The target is a DUF2087 domain-containing protein from Micrococcales: MSTAPAPRGPERFLRDGRLEQMPRRWDDKRAVVLLLASRVLVLDEPTSERVLTERLAAVTDDPVGLRRAMVDMGYVSRTRDGSEYWRTVVVEP

The starting antibody Fv, numbered sequentially along each chain, is: VH: QVQLVQSGAEVKKPGSSVKVSCKASGGTFSDYAIHWVRQAPGQGLEWIGRISPIIDRTNYNQKFKGRATITADKSTSTAYMELSSLRSEDTAVYYCARAGTLSIIPFGYWGQGTLVTVSS VL: QIQLTQSPSSLSASVGDRVTITCSASSSVYDIYWYQQKPGKAPKAWIYYASKLVSGVPSRFSGSGSGTDYTLTISSLQPEDFATYYCQQYLYNPLTFGGGTKVEIK

Predicted starting complex, target first:
């Protein structure tokens, strides 16, 4: 029985649900950050920074960097003091 | 224990409006988004929109924008969905649903559904 | 908006059969969520992140897939598995569901 082809979406950068290395290509980086944001945060529901950091530690060795990327790319919003984070709607490409 | 309890069935005439309620218990109401989903008889599920009271946001499926209004009353822990200019194709069971910080599973809690029948 | 196409729309199978349901998205959705709905009841969350079972879901259920193509498989169909199964994407607005697959026992 032949092996199924490798996944082509951003999940290909994950091993056991963890991001091994941030992709170099911008489009791939954006896609994997969106995937992980969608897994650690619920749409329009605030989550404390502490809980978010715990969830991010399960999916990356660099939770601060990933959190910053999620906010910078516009996938996640936060309060001014950074105490609460939530996933926002993404415009379809 | 989270429960979402909806108002009872409604029979409406074309051109009128309906307002369905969804009362939440077993948690802090304002911390969660409440979604509305409908299901016409024998048909699939269709997302209408959501409200997040704590961040004061509503979002609508563009199909319903202009006809659907989703609101919340924090004092009674109740969300509402009002649909105006009703037509026969709006006959459906209307559900409220919730995901939350205790679960990352979308729509982990559902109301029992409210049948709205629009007679022409 | 993202269209999710489920196949087949309905099927009949015998107890003990392997059943496979597909969900095909019009664009990459990264994750798919599955719901089970029995007549007269609200849907229940069943599978999340394409492949992880919600607590209490029997191990005969599995999910797989990536990109645009996803499956739900029941390894040995049981009488209590009579239901309609829906896939859902939770990435893009509007949130969308597949059209459903009704599973009936012969």
């Amino acid at each position: 029985m032949s092996t199924a082809p490798a996944p082509r979406g951003p999940e290909r950068f994950l091993r056991d649900g963890r991001l091994e290395q941030m992709p170099r290509r911008w489009d791939d980086k954006r896609a994997v950050v969106l995937l992980l944001a969608s897994r650690v945060l619920v749409l329009d529901e605030p989550t404390s920074e502490r809980v978010l950091t715990e969830r991010l530690a399960a999916v990356t060795d660099d939770p601060v960097g990933l959190r910053r990327a999620m906010v910078d790319m516009g996938y996640v919003s936060r309060t001014r003091d950074g105490s609460e984070y939530w996933r926002t709607v993404v415009v379809e490409p | 224990q989270v429960q979402l309890v909806q108002s009872g069935a409604e029979v409406k005439k074309p051109g009128s409006s309906v307002k369905v309620s969804c009362k939440a218990s077993g948690g802090t109401f304002s911390d969660y988004a409440i979604h509305w989903v409908r299901q016409a008889p024998g048909q699939g599920l269709e997302w209408i929109g959501r409200i997040s009271p704590i961040i004061d946001r509503t979002n609508y499926n563009q199909k319903f924008k202009g006809r659907a209004t989703i609101t919340a009353d924090k004092s009674t822990s109740t969300a509402y969905m009002e649909l105006s200019s009703l037509r026969s194709e709006d006959t459906a069971v209307y559900y409220c649903a919730r995901a939350g910080t205790l679960s990352i599973i979308p729509f982990g809690y559902w109301g029992q559904g409210t049948l709205v029948t629009v007679s022409s | 908006q993202i269209q999710l196409t489920q196949s087949p729309s309905s099927l009949s199978a015998s107890v003990g059969d392997r059943v496979t349901i597909t969900c095909s998205a019009s664009s990459s959705v990264y994750d798919i969520y599955w719901y089970q709905q029995k007549p007269g009841k609200a849907p229940k969350a069943w599978i999340y992140y394409a492949s992880k079972l919600v607590s209490g879901v029997p191990s005969r259920f599995s999910g797989s897939g990536s990109g645009t193509d996803y499956t739900l498989t029941i390894s040995s169909l049981q009488p209590e598995d009579f239901a309609t199964y829906y896939c859902q994407q939770y990435l893009y607005n509007p949130l969308t569901f597949g059209g459903g697959t009704k599973v009936e026992i012969k």

The structures and binding effects described here, however plausible, are computed rather than measured.

Heavy Ala33 holds target Glu45 through a backbone hydrogen bond, while light Tyr90 hydrogen-bonds to target Arg87 and the Leu43 backbone. Does heavy A33H/light Y90Q bind more or less avidly than the starting design?

Less avidly, by prediction, so the starting design remains the incumbent, the best so far. No reliable pose emerges. Histidine may crowd a small site, or glutamine may lack the ring's packing surface.

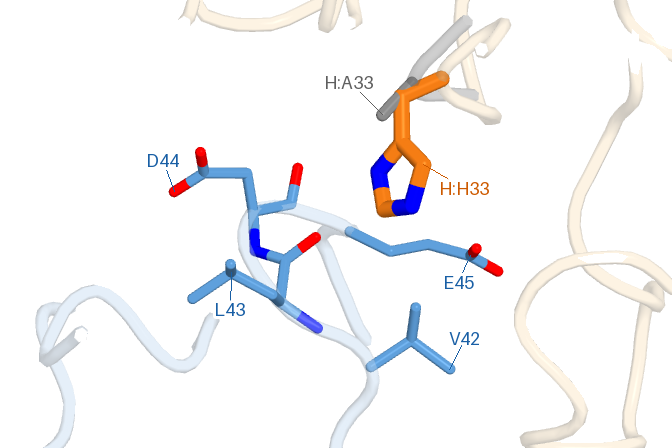
Heavy A33H near target Asp44 and Glu45, with the old side chain gray, the new one orange and target residues blue. Here and below, any dashes link polar atoms that lie close in one sampled model; some don't hold up in repeat predictions, and the text doesn't count them.

Heavy Ser52 hydrogen-bonds to the backbone of target Asp44, and light Leu91 rests against target Leu34. Could heavy S52N/light L91Y give a tighter hold?

No, a looser hold is predicted, and the incumbent stays. The new contacts are uncertain, but both substitutions add bulk where the fit may already be close.

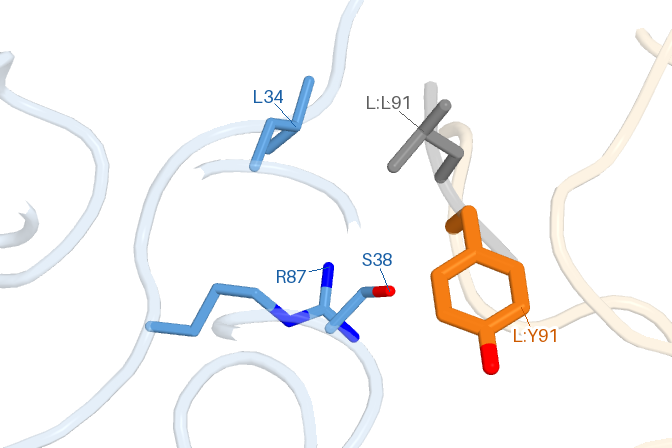
Light L91Y beside target Leu34, Ser38 and Arg87.

Heavy Ile55 lies against target Asp44 and Trp86, and light Tyr90 against target Leu43 and Arg87. Imagine a version differing only by heavy I55L/light Y90F. How would its affinity compare?

Its predicted affinity is lower, and its placement is unclear. Phenylalanine lacks the hydroxyl that presumably bonds to the target Leu43 backbone, while leucine branches differently from isoleucine. Either could matter.

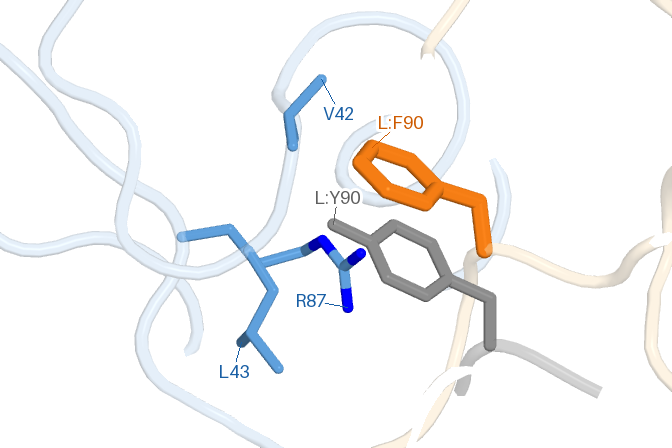
Light Y90F with target Val42, Leu43 and Arg87.

Heavy Arg50 forms a salt bridge with target Asp44, which heavy Ile55 also touches. How would you rate heavy R50K/I55W as a modification?

Harmful to predicted binding, most likely. No dependable structure shows why. Lysine keeps the charge but has less reach and fewer hydrogen-bond donors, and tryptophan may be too large beside target Trp86.

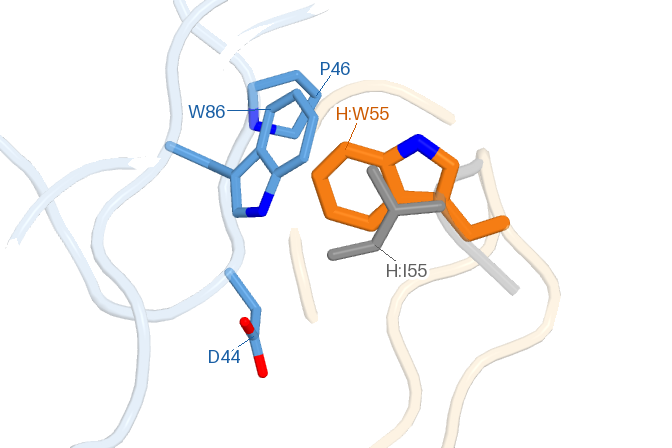
Heavy I55W near target Asp44, Pro46 and Trp86.

Heavy Ala33 bonds to target Glu45, and light Tyr92 covers target Val90, Glu92 and Pro93. Up, down or flat: how does heavy A33T/light Y92I affect binding?

Flat, as modelled, so the incumbent is kept. The pose shifts, heavy Thr33 only grazes target Glu45 and Pro46, and light Ile92 finds no lasting partner. Some packing on target Ala31, Leu34 and Asp44 disappears, perhaps offset by light Tyr90 reaching target Val42.

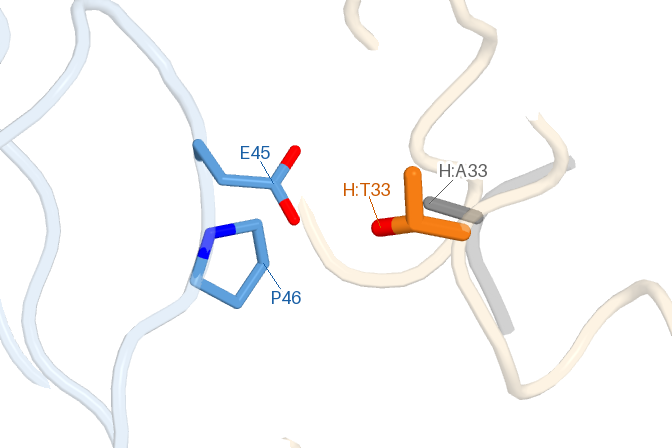
Heavy A33T near target Glu45 and Pro46, with the old binder superimposed on the new pose.

Heavy Ile104 brushes target Arg39, Val42 and Arg55, while light Leu91 meets target Leu34. What happens to binding if heavy I104L/light L91P is introduced?

Predicted binding decreases sharply, leaving no trustworthy pose. Proline restricts the backbone and could distort the loop carrying light Tyr90, although the heavy substitution may contribute too.

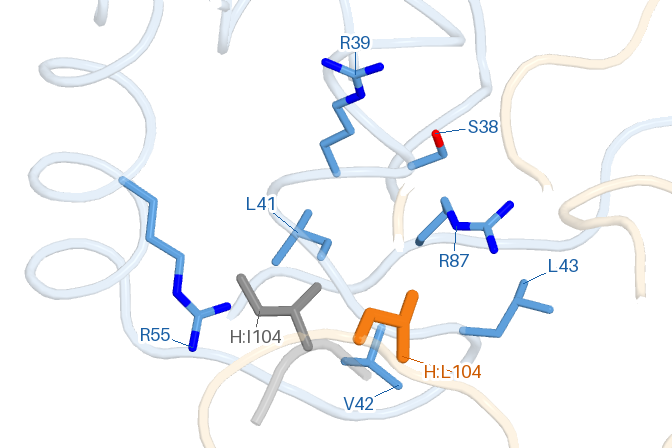
Heavy I104L overlaid on the earlier pose, near target Arg39, Val42 and Arg55.

Light Tyr30 sits on target Pro10, Ala31, Leu34 and Leu35, a hydrophobic patch that light Leu91 also touches. Does light Y30W/L91N bind more or less avidly than the incumbent?

Less avidly, according to the prediction. The geometry is unresolved, but tryptophan may overfill the patch, and polar asparagine is probably a poor partner for target Leu34.

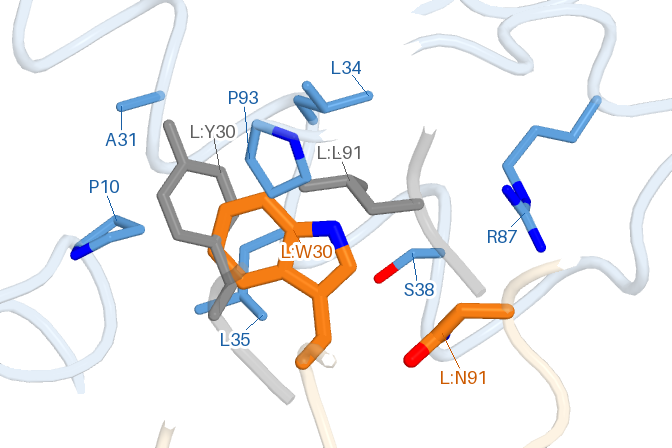
Light Y30W/L91N around target Pro10, Ala31, Leu34 and Leu35.

Light Tyr49 leans on target Arg39 and hydrogen-bonds to its backbone, while light Leu91 contacts target Leu34. Could light Y49D/L91D tighten the hold?

No, the predicted hold is far looser, with no credible pose. An aspartate near arginine sounds attractive, but both substitutions remove packing surface, and burying a charge against target Leu34 would probably be costly.

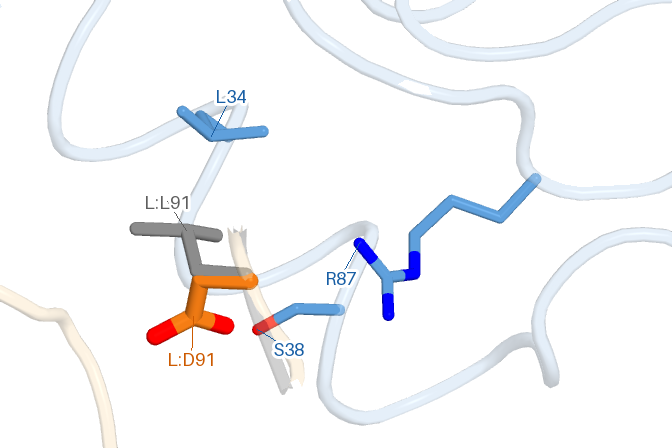
Light L91D overlaid on the earlier pose, beside target Leu34, Ser38 and Arg87.

Picture the incumbent with heavy S52D/light L91I, replacing the serine bonded to target Asp44 and the leucine against target Leu34. How would affinity compare?

Computed affinity is lower. The contacts cannot be assigned, though heavy Asp52 might repel target Asp44. Isoleucine preserves hydrophobicity but changes shape, and this step cannot separate the two effects.

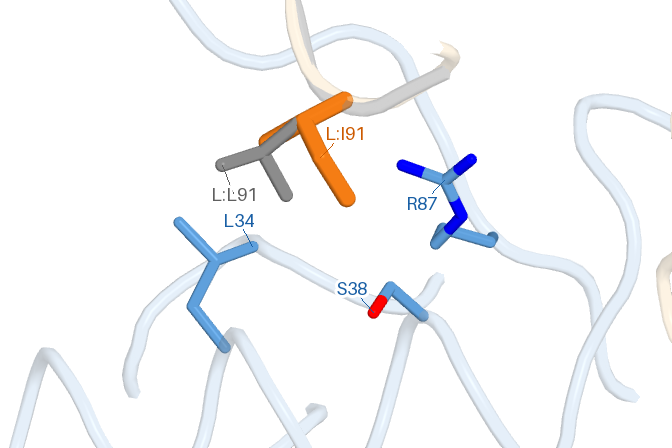
Light L91I superimposed on the earlier pose, with target Leu34, Ser38 and Arg87.

Light Tyr30 and Leu91 share the hydrophobic surface around target Leu34. How would you rate light Y30F/L91Y?

Most likely harmful, since modelled binding weakens and no clear pose results. Light L91Y has now appeared in two weaker variants, suggesting that a large ring fits poorly there, though neither tests it alone.

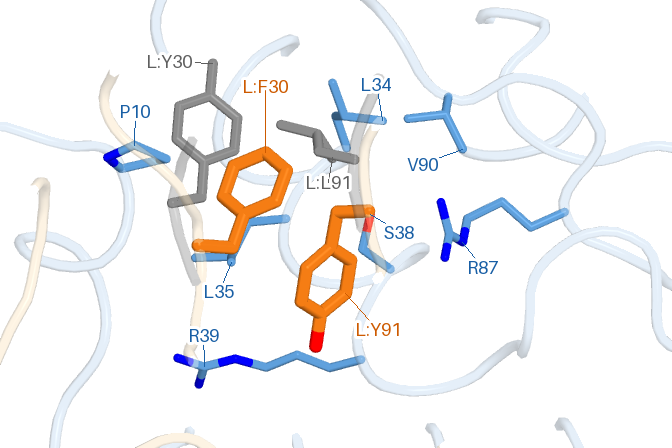
Light Y30F/L91Y near target Pro10, Leu34, Leu35 and Arg87.

Heavy Ala99 lightly touches target Val42 and Glu45, and light Asn93 rests on target Val89. Does heavy A99L/light N93G send binding up, send it down or leave it flat?

Down, by prediction. Without a settled pose, the reasons are tentative: leucine may be too long for the space, while glycine gives up a side chain and may loosen its loop.

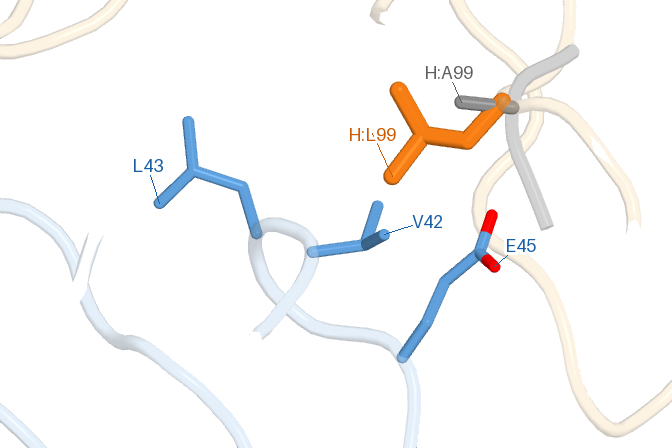
Heavy A99L overlaid on the earlier pose, near target Val42, Leu43 and Glu45.

Heavy Tyr32 lies against target Glu45, whereas heavy Gly100 has no consistent target contact. Suppose heavy Y32R/G100L is introduced. What happens to binding?

Predicted binding increases greatly, and this variant becomes the incumbent. Heavy Arg32 keeps the packing and adds a salt bridge to target Glu45. Heavy Arg50 also gains contact with target Leu43, and light Tyr92 with target Val91. Charge pairing is a plausible cause, but heavy Leu100, still without a regular partner, could help by shaping its loop.

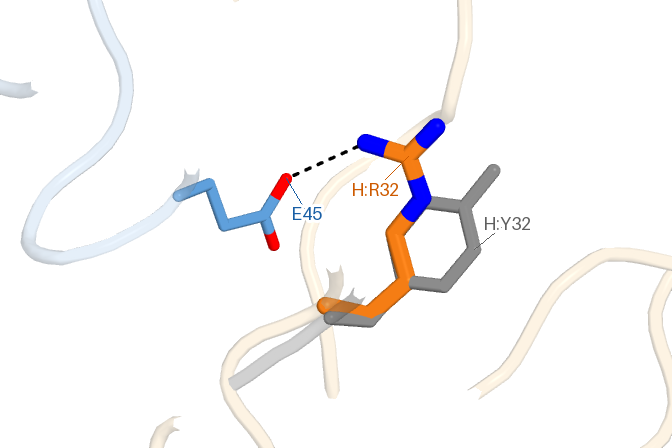
Heavy Y32R beside target Glu45.

Heavy Ile55 now touches target Asp44, Pro46 and Trp86, and light Leu91 still meets target Leu34. Does heavy I55M/light L91R bind more or less avidly than the new incumbent?

Far less avidly, as computed, and the arrangement is uncertain. Arginine brings charge to a hydrophobic contact near target Arg87, which may repel it. Flexible methionine may also fit less snugly than isoleucine.

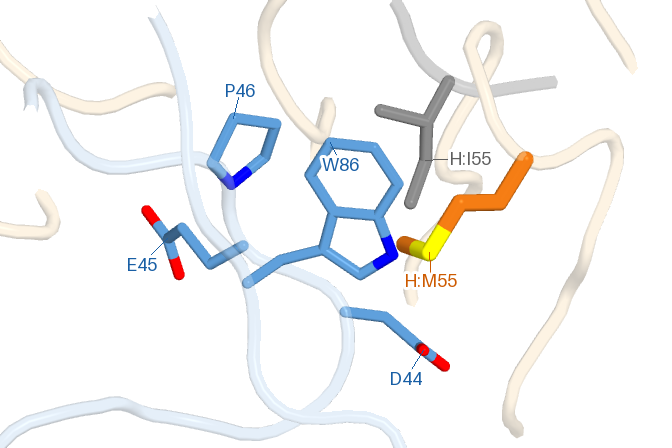
Heavy I55M with target Asp44, Glu45, Pro46 and Trp86.

Heavy Ala33 bonds to target Glu45, and light Tyr90 to target Leu43 and Arg87. Could heavy A33F/light Y90W give a tighter hold?

No, a much looser hold is expected. No convincing pose is found, but both larger side chains could push apart surfaces whose backbone hydrogen bonds require a close approach.

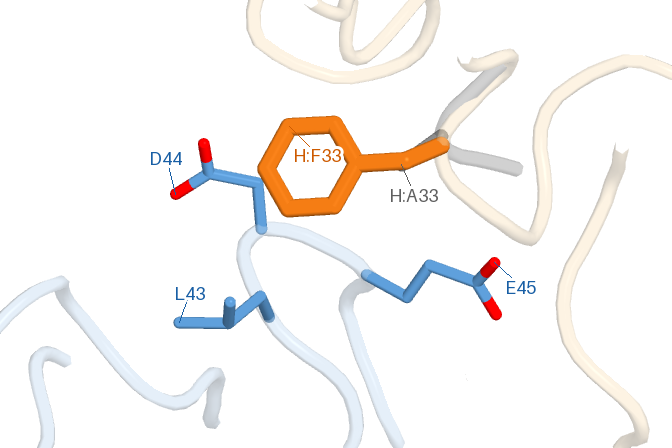
Heavy A33F overlaid on the earlier pose, near target Leu43, Asp44 and Glu45.

Light Tyr49 bonds to the target Arg39 backbone, and light Asn93 touches target Val89. Imagine the incumbent with only light Y49Q/N93Y added. How would affinity compare?

Predicted affinity is comparable, and the pair is not carried forward. Light Gln49 preserves the bond and packing. Light Tyr93 touches target Leu43 and Val89 and hydrogen-bonds to target Asp44. Heavy Ala33, Arg50 and Ser52 lose or exchange packing nearby, so gains and losses may cancel.

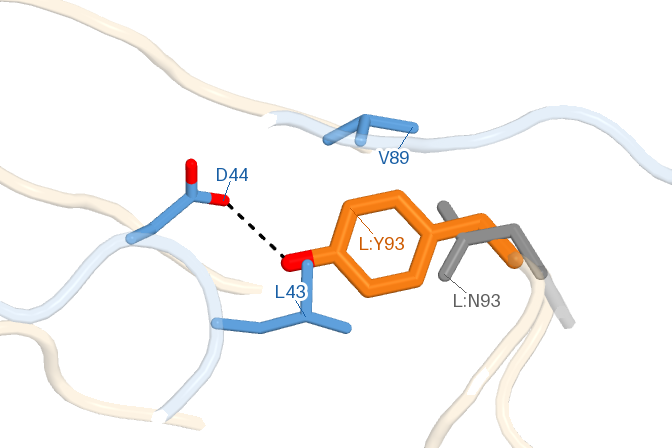
Light N93Y beside target Leu43, Asp44 and Val89.

In the incumbent, heavy Ala99 sits against target Val42, and light Tyr49 both touches and hydrogen-bonds to target Arg39. How would you rate heavy A99V/light Y49I?

Beneficial, most likely: predicted binding improves, making this the incumbent. Heavy Val99 and light Ile49 keep the same packing partners, perhaps with a better hydrophobic fit. Yet the hydrogen bond to target Arg39 goes, as do heavy Ile104's contact with that residue, heavy Arg57's salt bridge to target Asp44 and light Gln1's bond to target Glu92. The contacts alone do not explain the gain.

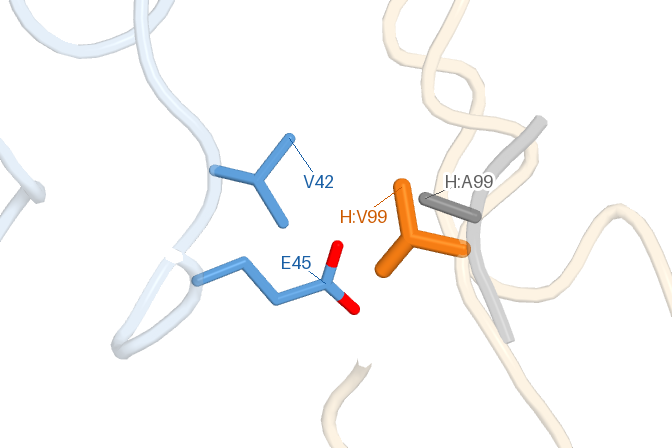
Heavy A99V near target Val42 and Glu45.

Heavy Arg32 and Arg50 form salt bridges with target Glu45 and Asp44, respectively. Up, down or flat: where does heavy R32E/R50F take binding?

Far down, in the prediction. Heavy Glu32 places a negative charge beside target Glu45, and heavy Phe50 touches target Leu43, Asp44 and Val89 without pairing charges. Heavy Arg57 regains its bridge to target Asp44, apparently too little to offset the repulsion and lost bridges.

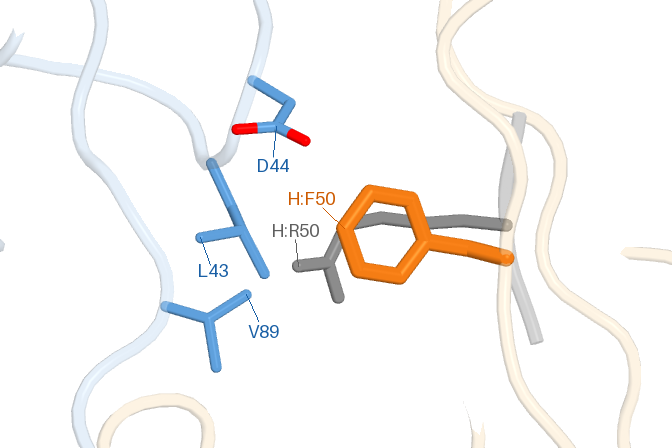
Heavy R50F with target Leu43, Asp44 and Val89.

Heavy Arg32 pairs with target Glu45, and heavy Val99 rests on target Val42. What happens to binding on introducing heavy R32Y/V99S?

Predicted binding decreases, so the incumbent stands. Heavy Tyr32 still touches target Glu45 without a salt bridge, and heavy Ser99 trades hydrophobic packing for a hydrogen bond to that glutamate. Earlier contacts of heavy Arg57, heavy Ile104 and light Gln1 return, though heavy Ile104 leaves target Val40. The gains seem not to repay the lost charge and packing.

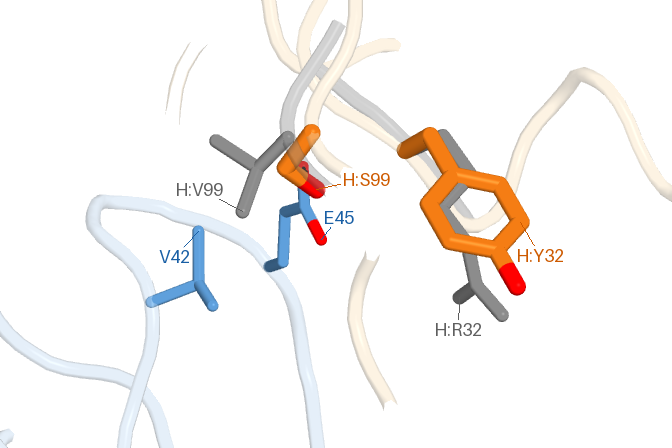
Heavy R32Y/V99S beside target Val42 and Glu45.

The best design overall carries heavy Y32R/A99V/G100L and light Y49I. It is predicted to bind far better than the start, with moderate confidence in its modelled interface: VH: QVQLVQSGAEVKKPGSSVKVSCKASGGTFSDRAIHWVRQAPGQGLEWIGRISPIIDRTNYNQKFKGRATITADKSTSTAYMELSSLRSEDTAVYYCARVLTLSIIPFGYWGQGTLVTVSS VL: QIQLTQSPSSLSASVGDRVTITCSASSSVYDIYWYQQKPGKAPKAWIYIASKLVSGVPSRFSGSGSGTDYTLTISSLQPEDFATYYCQQYLYNPLTFGGGTKVEIK

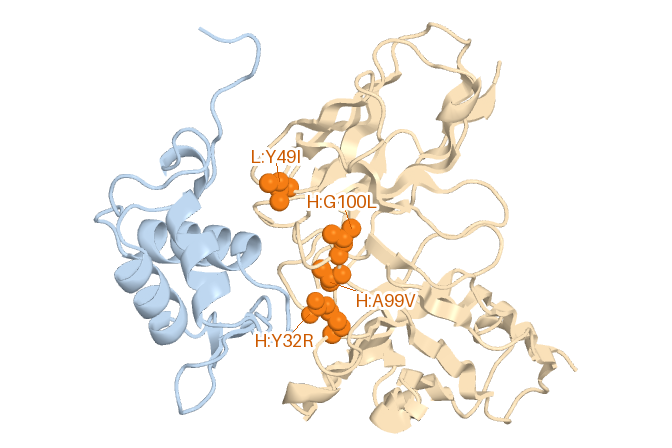
The whole final complex, with the target pale blue, the binder pale orange and side chains that differ from the start as orange spheres.

The predictions favor positive charge facing the target's acidic loop, with arginine at heavy 32 for target Glu45 and at heavy 50 for target Asp44. Close by, they favor small residues at heavy 33 and 52, isoleucine at heavy 55, and valine at heavy 99 against target Val42. Heavy Ile104 covers target Val40, Leu41, Val42 and Arg55, while any benefit from heavy Leu100 appears indirect.

On the light chain, they favor Tyr30 and Leu91 on the hydrophobic patch around target Leu34, and Tyr90 bonding to target Leu43 and Arg87. Target Arg39 is met by light Ile49 and by a salt bridge from light Asp31, which no step varies. Light 49, 92 and 93 appear to allow some variety.

Because the substitutions all come in pairs, each individual preference is an inference. With that caution, the predictions argue against acidic residues facing target Asp44 or Glu45, rings at heavy 33, and replacing light Tyr90 or Leu91, especially with proline or a charged residue at light 91.